# Minibinder variants against an Arenimonas ribonuclease P protein

The target was the protein component of ribonuclease P from Arenimonas.

Target sequence: MIGPSTHSYPKSARLRAAPEFQAVFQGGLKHSGVFFRLHFLPNPAGRPRLGMAVPKKAVPLSVARNRIKRVCRERFRLAAVLPSGDYVLVAQRRAATADNSQLRAELTRLLAATAPSGV

Starting binder sequence: DFRSEVIRVFRENGINVDEAEFEIMVDEKEGTLFVIFRNPNDPDEDDPNEVIIIEGEDYEEIAELLRTGDLSDPAVAEKLAQLIIDYQQGDD

Structure prediction before any mutation:
């Protein structure tokens, strides 16, 4: 049973409006993988928020899109430390045929890449 | 306006659009068109729940239209909307 916590996916942790996605795409830092592209727009005064873009052309089946979104939310919710800001994960065509283990491994790597390098 | 005309053509082609949640944007550096909107009839509860990304060779015709067209002309918005729809519905 999931209640309120720092690991939940409440509405305040979601990018919800198209202009918010636009801001991240235009100004965000880009990290690319095989299955996803990650755009990250830092906002130190805020909190981590997640938006997901799973284009129907890349992933035509709705069950596959829902699977990908569920895995993205899971990894974001469970990430240990995320810099504050807006994250947009864009699924690529190869994500449709990847298994959950492959998706999780890349998401972990991409989210880790948003941390500052050095201490 | 340009945005409203694109939405009108989407609706004429059976694409439901929440007008308050619709953005078209171009990343000219990467050669990418993004169309991001909410389809209120899609059971996916995320907002926005529709994303169209056009890049590479498919973007070239759109880039030419945007470079040469008068964006205040409704016919340009209509042509752009149709190119996006053709891309999305193409089986090729």
């Amino acid at each position: 049973m999931i209640g309120p916590s720092t690991h939940s996916y409440p509405k305040s942790a979601r990018l919800r409006a198209a202009p918010e996605f636009q801001a991240v795409f235009q100004g965000g830092l880009k990290h690319s993988g095989v299955f996803f592209r990650l755009h990250f727009l830092p906002n130190p005064a805020g909190r981590p928020r997640l938006g997901m873009a799973v284009p129907k052309k890349a992933v035509p089946l709705s069950v596959a899109r829902n699977r990908i979104k569920r895995v993205c939310r899971e990894r974001f919710r469970l990430a240990a430390v995320l810099p504050s800001g807006d994250y947009v994960l864009v699924a690529q065509r190869r994500a449709a045929t990847a298994d959950n283990s492959q998706l999780r491994a890349e998401l972990t790597r991409l989210l880790a890449a948003t941390a500052p390098s050095g201490v | 306006d340009f945005r409203s005309e694109v939405i009108r053509v989407f609706r004429e082609n059976g694409i439901n659009v929440d007008e308050a949640e619709f953005e078209i944007m171009v990343d000219e550096k990467e050669g990418t068109l993004f169309v991001i909107f909410r389809n209120p009839n899609d059971p996916d509860e995320d907002d926005p729940n529709e994303v169209i990304i056009i890049e590479g060779e498919d973007y070239e015709e759109i880039a030419e239209l945007l470079r040469t067209g008068d964006l205040s002309d409704p016919a340009v918005a209509e042509k752009l909307a149709q190119l996006i729809i053709d891309y999305q519905q193409g089986d090729d």

Every structure and outcome described here was computed, and none rests on a binding measurement.

## The first strand and the acidic loop

The predicted outcome of Phe22→Leu was no real change in binding relative to the starting binder, which remained the working design. On the binder's first strand, Phe22 only grazed target Ala18, and leucine made no lasting contact. Although the pose shifted, this side chain appeared to contribute little.

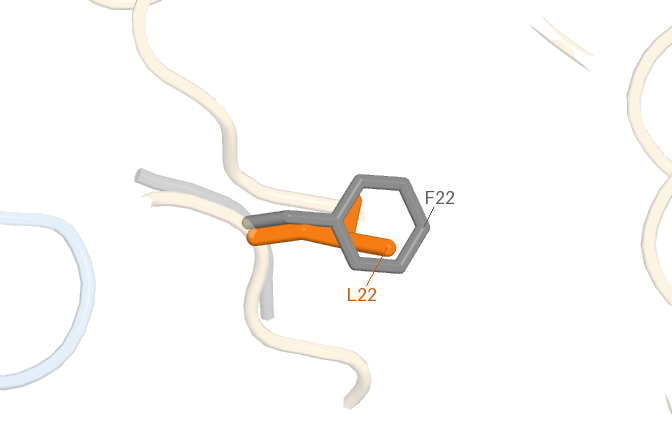
Phe22→Leu, with the old side chain in gray and the new in orange; target residues, blue in the close-ups, are too distant to appear here. In every panel, a dashed line is a polar contact in that particular model; a bond that most other predictions lack is treated as absent in the text.

The complex bearing Asp44→Glu was predicted to be no different in strength from that of the working design. The binder's loop residue Asp44 had formed a salt bridge with target Lys69, whereas glutamate made a backbone hydrogen bond to target Asn66. Neighboring Glu45 picked up salt bridges to target Arg65 and Lys69, which may have compensated.

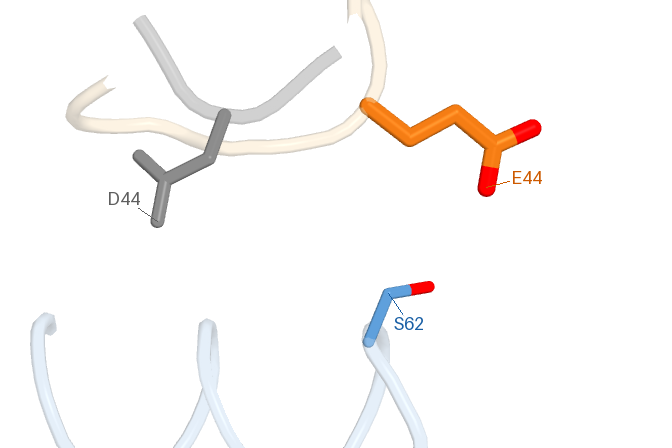
Asp44→Glu near target Ser62, with the old binder laid onto the new pose.

Grafting Asp44→Trp onto the working design left its modelled grip on the target unchanged. Tryptophan likewise traded the salt bridge for a backbone hydrogen bond to target Asn66, while the pose shifted and binder Glu45 paired with target Arg65. Position 44 thus seemed to need neither a charge nor a small side chain.

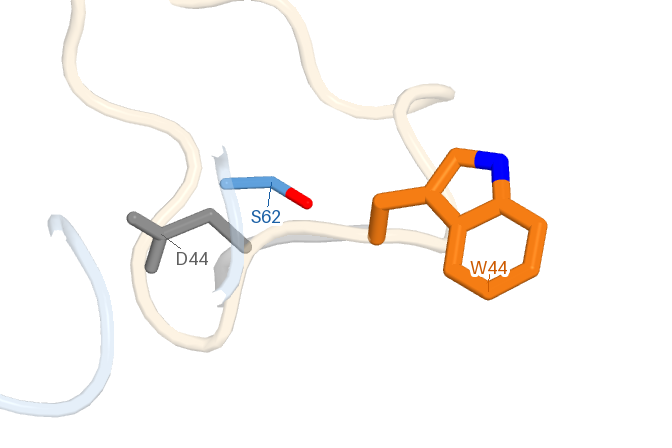
Asp44→Trp near target Ser62, with the old binder laid onto the new pose.

## The sheet facing target Phe25 and Ala53

The predicted effect of Phe34→Tyr on binding was an improvement, and this variant became the working design. Both rings packed against target Phe25 from the binder's second strand, so the contacts did not explain the gain. Tyrosine does add a hydroxyl, which could suit a site where an aromatic surface lies close to polar residues.

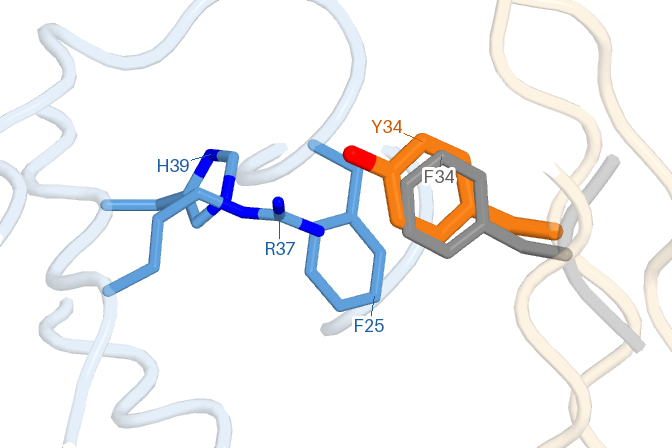
Phe34→Tyr with target Phe25, Arg37 and His39.

Predicted affinity after Met25→Ser + Tyr34→Ile was about the same, and the pair was not retained. Binder Met25 had lain against target Gln22, Phe25 and Gln26, whereas serine only brushed Gln22. Isoleucine still packed on target Phe25. New contacts from the binder's loop to target Arg16, Met52 and Lys69 may have offset the smaller side chains.

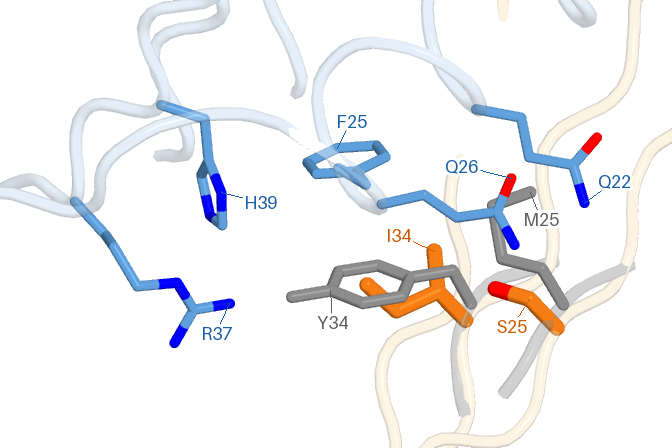
Met25→Ser + Tyr34→Ile with target Gln22, Phe25, Gln26, Arg37 and His39.

The computed outcome of Glu21→Val + Met25→Ser was a loss of binding. Binder Glu21, in a loop, had packed on target Ala17 and hydrogen-bonded to the backbone of target Ala18. Valine, which lacks a polar side chain, lost that bond and made only glancing contacts. Serine again gave up target Phe25 and Gln26. Its tolerance in the previous variant cast suspicion on the valine, but neither mutation was tested alone.

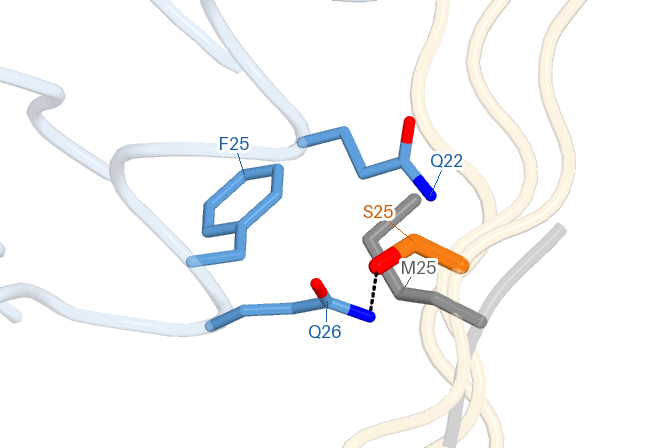
Met25→Ser, one mutation of the pair, with target Gln22, Phe25 and Gln26.

With Val51→Glu + Glu55→Asp, the modelled complex was looser than with the working design. Glu51 still packed on target Ala53 from the binder's third strand, and Asp55 kept the salt bridge to target Arg37. Placing a carboxylate against a nonpolar surface may have been costly, although the shorter acid at position 55 could also have contributed.

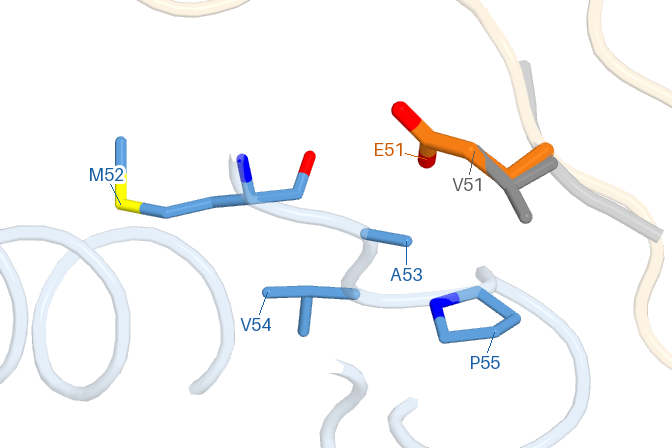
Val51→Glu, one mutation of the pair, with target Met52, Ala53, Val54 and Pro55.

## The loop beside target Arg16

Introducing Asp47→Asn strengthened the predicted grip on the target, and the mutation was carried forward. Aspartate had simply packed against target Arg16. Asparagine kept that contact and added a hydrogen bond to the same residue's backbone, while binder Val51 gained packing on target Pro55. An amide can donate hydrogen bonds as well as accept them, which may have suited this spot better than a carboxylate.

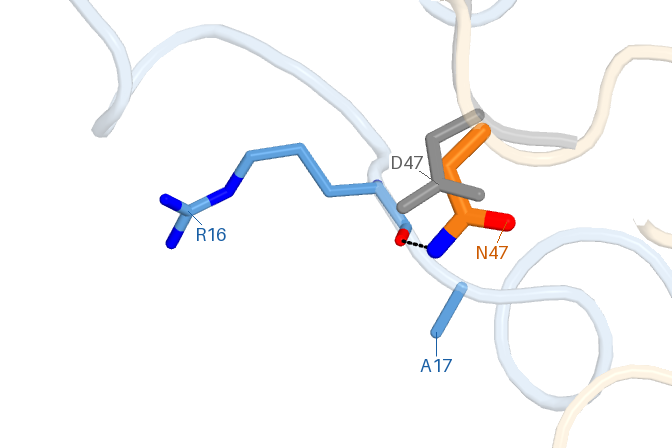
Asp47→Asn with target Arg16 and Ala17.

Judged against the working design, the effect of Pro48→Arg was a large reduction in predicted binding. Proline had rested on target Ala18 and Phe21, but arginine found no stable partner. Binder Asp44 and Asp46 lost their salt bridges to target Lys69, and Asn47 lost its bond to the target Arg16 backbone. Proline probably held the loop in shape, and a positive charge was likely unwelcome on this basic surface.

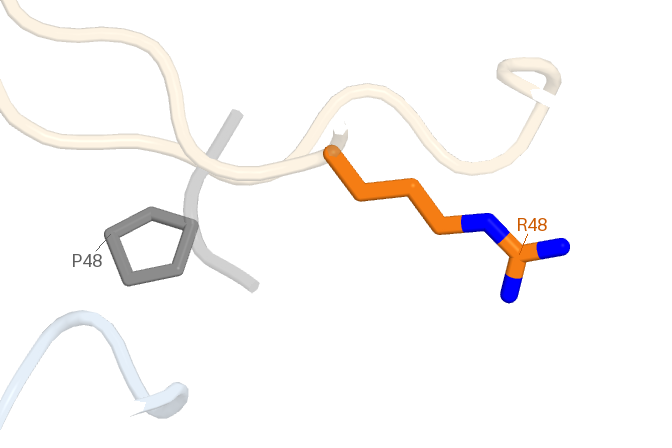
Pro48→Arg, with the old binder laid onto the new pose and no target residue near enough to be drawn.

## Around target Ala18 and Phe25

After Glu21→Gln + Glu23→Gln, computed affinity was essentially unchanged, and the working design stayed as it was. Gln21 preserved the packing on target Ala17 and the bond to the Ala18 backbone. Gln23, on the first strand, still lay against target Ala18, Pro19 and Gln22. These contacts apparently did not require a negative charge. Elsewhere, binder Asn47 lost its bond to target Arg16 without a net penalty.

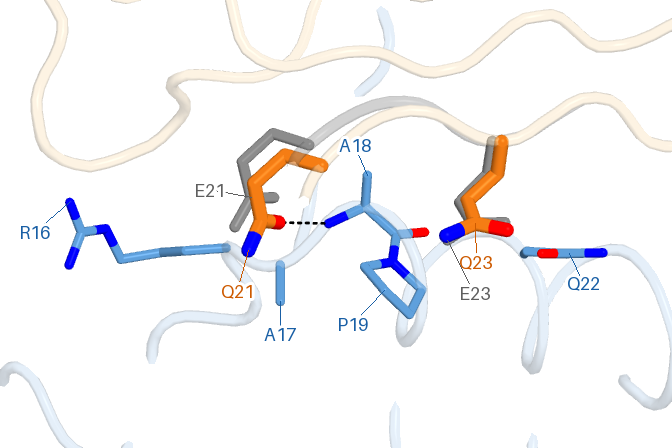
Glu21→Gln + Glu23→Gln with target Arg16, Ala17, Ala18, Pro19 and Gln22.

The outcome of Glu23→Asp was a predicted loss of binding. The shorter side chain scarcely reached target Ala18, Pro19 and Gln22, and a hydrogen bond that binder Tyr34 made to target Arg37 in the working design disappeared. Aspartate is poorly suited to strands and holds its charge close to the backbone, either of which may have mattered beyond the lost packing.

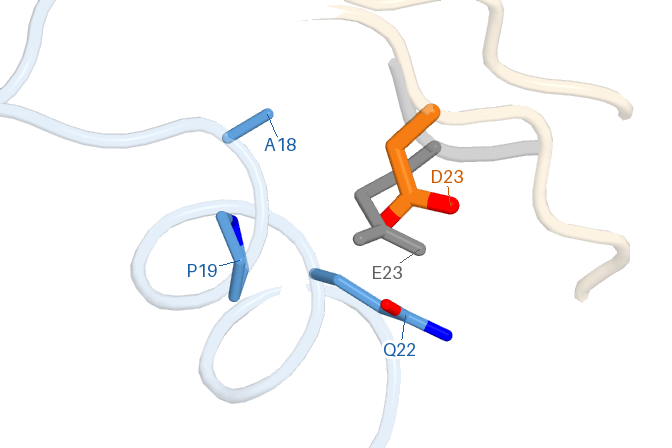
Glu23→Asp with target Ala18, Pro19 and Gln22.

The complex carrying Tyr34→Leu was predicted to be looser than that of the working design. Leucine still packed on target Phe25 but offered neither an aromatic ring nor a hydroxyl for target Arg37. A salt bridge gained between binder Asp27 and target Lys30 did not make up the difference. The contacts left it unclear why isoleucine had been tolerated here alongside Met25→Ser.

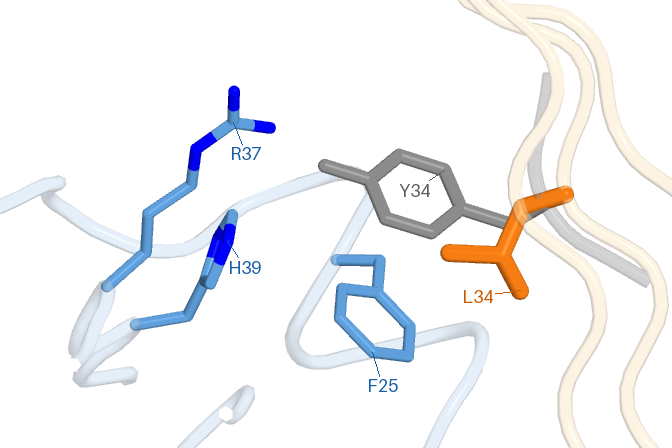
Tyr34→Leu with target Phe25, Arg37 and His39.

Grafting Glu21→Gln + Asn49→Ile onto the working design improved its modelled grip, and both mutations were carried forward. Asn49, on the third strand, had made no consistent contact, whereas isoleucine packed against target Arg16, Ala17, Ala18 and Phe21. Gln21 kept the glutamate's contacts, and binder Asn47 moved its hydrogen bond from the backbone of target Arg16 to that of Met52. Covering this largely nonpolar patch was the likeliest source of the gain, although Asn49→Ile was not tested alone.

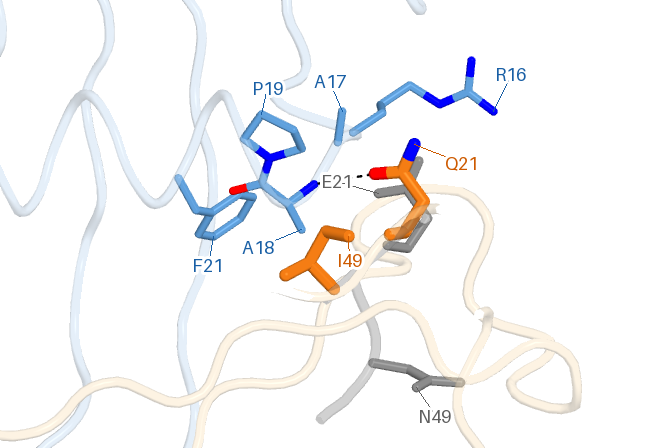
Glu21→Gln + Asn49→Ile with target Arg16, Ala17, Ala18, Pro19 and Phe21.

## Across the binder's strands

The computed effect of Ile24→Met on binding was neutral, and it was not adopted. Both side chains only skimmed target Gln22, and no other contact changed. Like position 22, this first-strand position seemed peripheral to the interface.

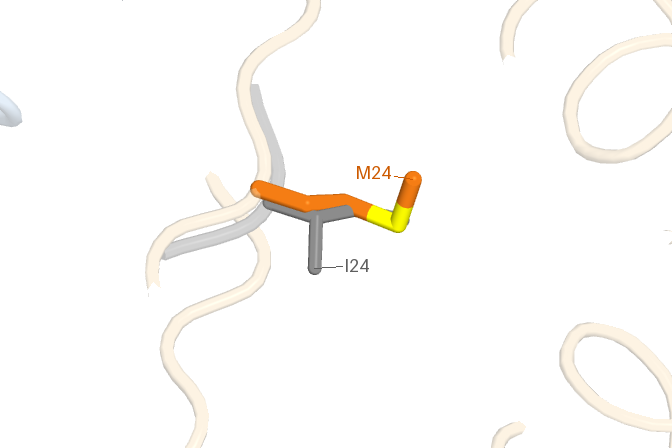
Ile24→Met, with no target residue near enough to be drawn.

Predicted affinity after Tyr34→Asp was greatly reduced. Aspartate still touched target Phe25 but lost the hydrogen bond to target Arg37. The salt bridge from binder Glu30 to target Lys30 also went, as did loop packing on target Arg16 and Met52. A small, charged side chain was probably a poor partner for the phenylalanine ring, and it may also have unsettled the strand.

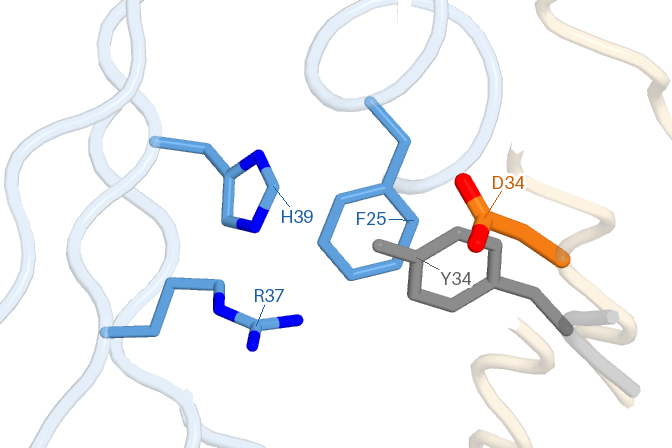
Tyr34→Asp with target Phe25, Arg37 and His39.

The modelled outcome of Glu23→Ala + Thr32→Ile was no real change in binding, and neither mutation was kept. Alanine retained only the contact with target Gln22. On the second strand, isoleucine grazed target Arg37 where threonine had made no regular contact, and binder Tyr34 lost its bond to that arginine. The tolerance of alanine suggested that reduced packing alone did not account for the earlier loss with Glu23→Asp.

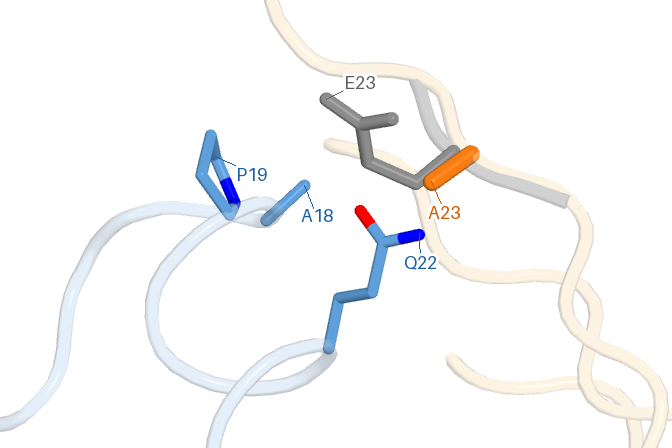
Glu23→Ala, one mutation of the pair, with target Ala18, Pro19 and Gln22.

The complex formed with Glu23→Gln + Ile49→His was predicted to be looser than with the working design. Gln23 kept the glutamate's contacts. Histidine touched the same target residues as isoleucine and even added a hydrogen bond to the target Ala18 backbone, while binder Pro48 lost contact with target Arg16. Because Glu23→Gln had been tolerated in another pair, a polar ring on the nonpolar patch was the more plausible, though unproven, cause.

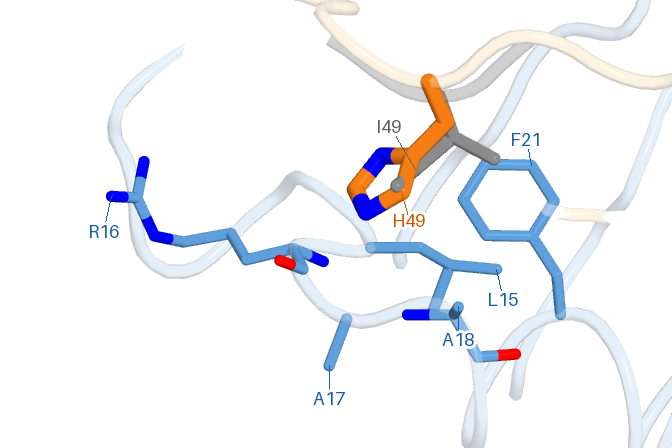
Ile49→His, one mutation of the pair, with target Leu15, Arg16, Ala17, Ala18 and Phe21.

Adding Thr32→Ile alone to the working design left its predicted grip unchanged, and it was not retained. Isoleucine again made marginal contact with target Arg37, and the hydrogen bond from binder Tyr34 again disappeared. That bond was therefore unlikely to be the whole reason for tyrosine's advantage.

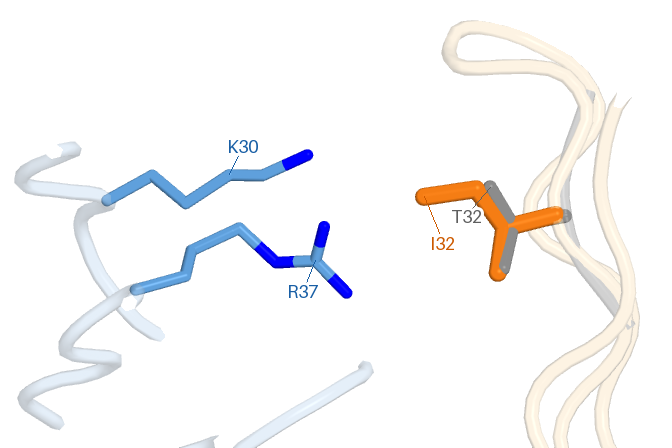
Thr32→Ile with target Lys30 and Arg37.

## The final design

The best design carried Glu21→Gln + Phe34→Tyr + Asp47→Asn + Asn49→Ile. It was predicted to bind far better than the starting binder, and its interface was modelled with confidence.

Final binder sequence: DFRSEVIRVFRENGINVDEAQFEIMVDEKEGTLYVIFRNPNDPDEDNPIEVIIIEGEDYEEIAELLRTGDLSDPAVAEKLAQLIIDYQQGDD

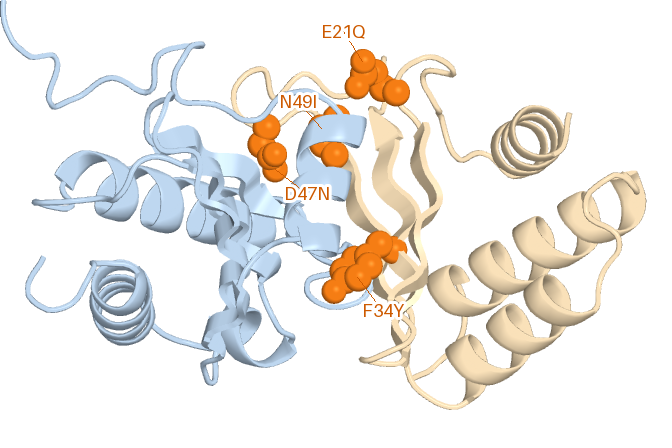
The whole final complex, with the target in pale blue, the binder in pale orange and side chains that differ from the start as orange spheres.

## What the target wants from a binder

The predictions favored a nonpolar center over target Ala18, Phe21 and Phe25. Tyrosine served best against Phe25 at binder position 34, and isoleucine at position 49 covered Ala18 and Phe21 alongside Ile36. Binder Met25, Val51 and Ile53 extended this packing, the last reaching target Pro55 and Val90. In the loop, the models preferred proline at position 48 and asparagine at position 47, within hydrogen-bonding reach of the target backbone. At position 21, either glutamate or glutamine could bond to the backbone of target Ala18.

Around this center, acidic binder residues met the target's basic side chains. In the final model, binder Glu30 paired with target Lys30, Asp44 with Lys69, Asp46 with Arg14, Glu50 with Lys56, Glu55 with Arg37, and Asp92 with Lys57 and Arg93. Several such bridges came and went with little predicted effect, and binder positions 22, 24, 32 and 44 tolerated the substitutions tried.

The predictions argued most strongly against aspartate at position 34 and arginine at position 48, and also against leucine at 34 and aspartate at 23. Valine at 21, histidine at 49 and glutamate at 51 were disfavored with less certainty, since each was tested only with a second mutation.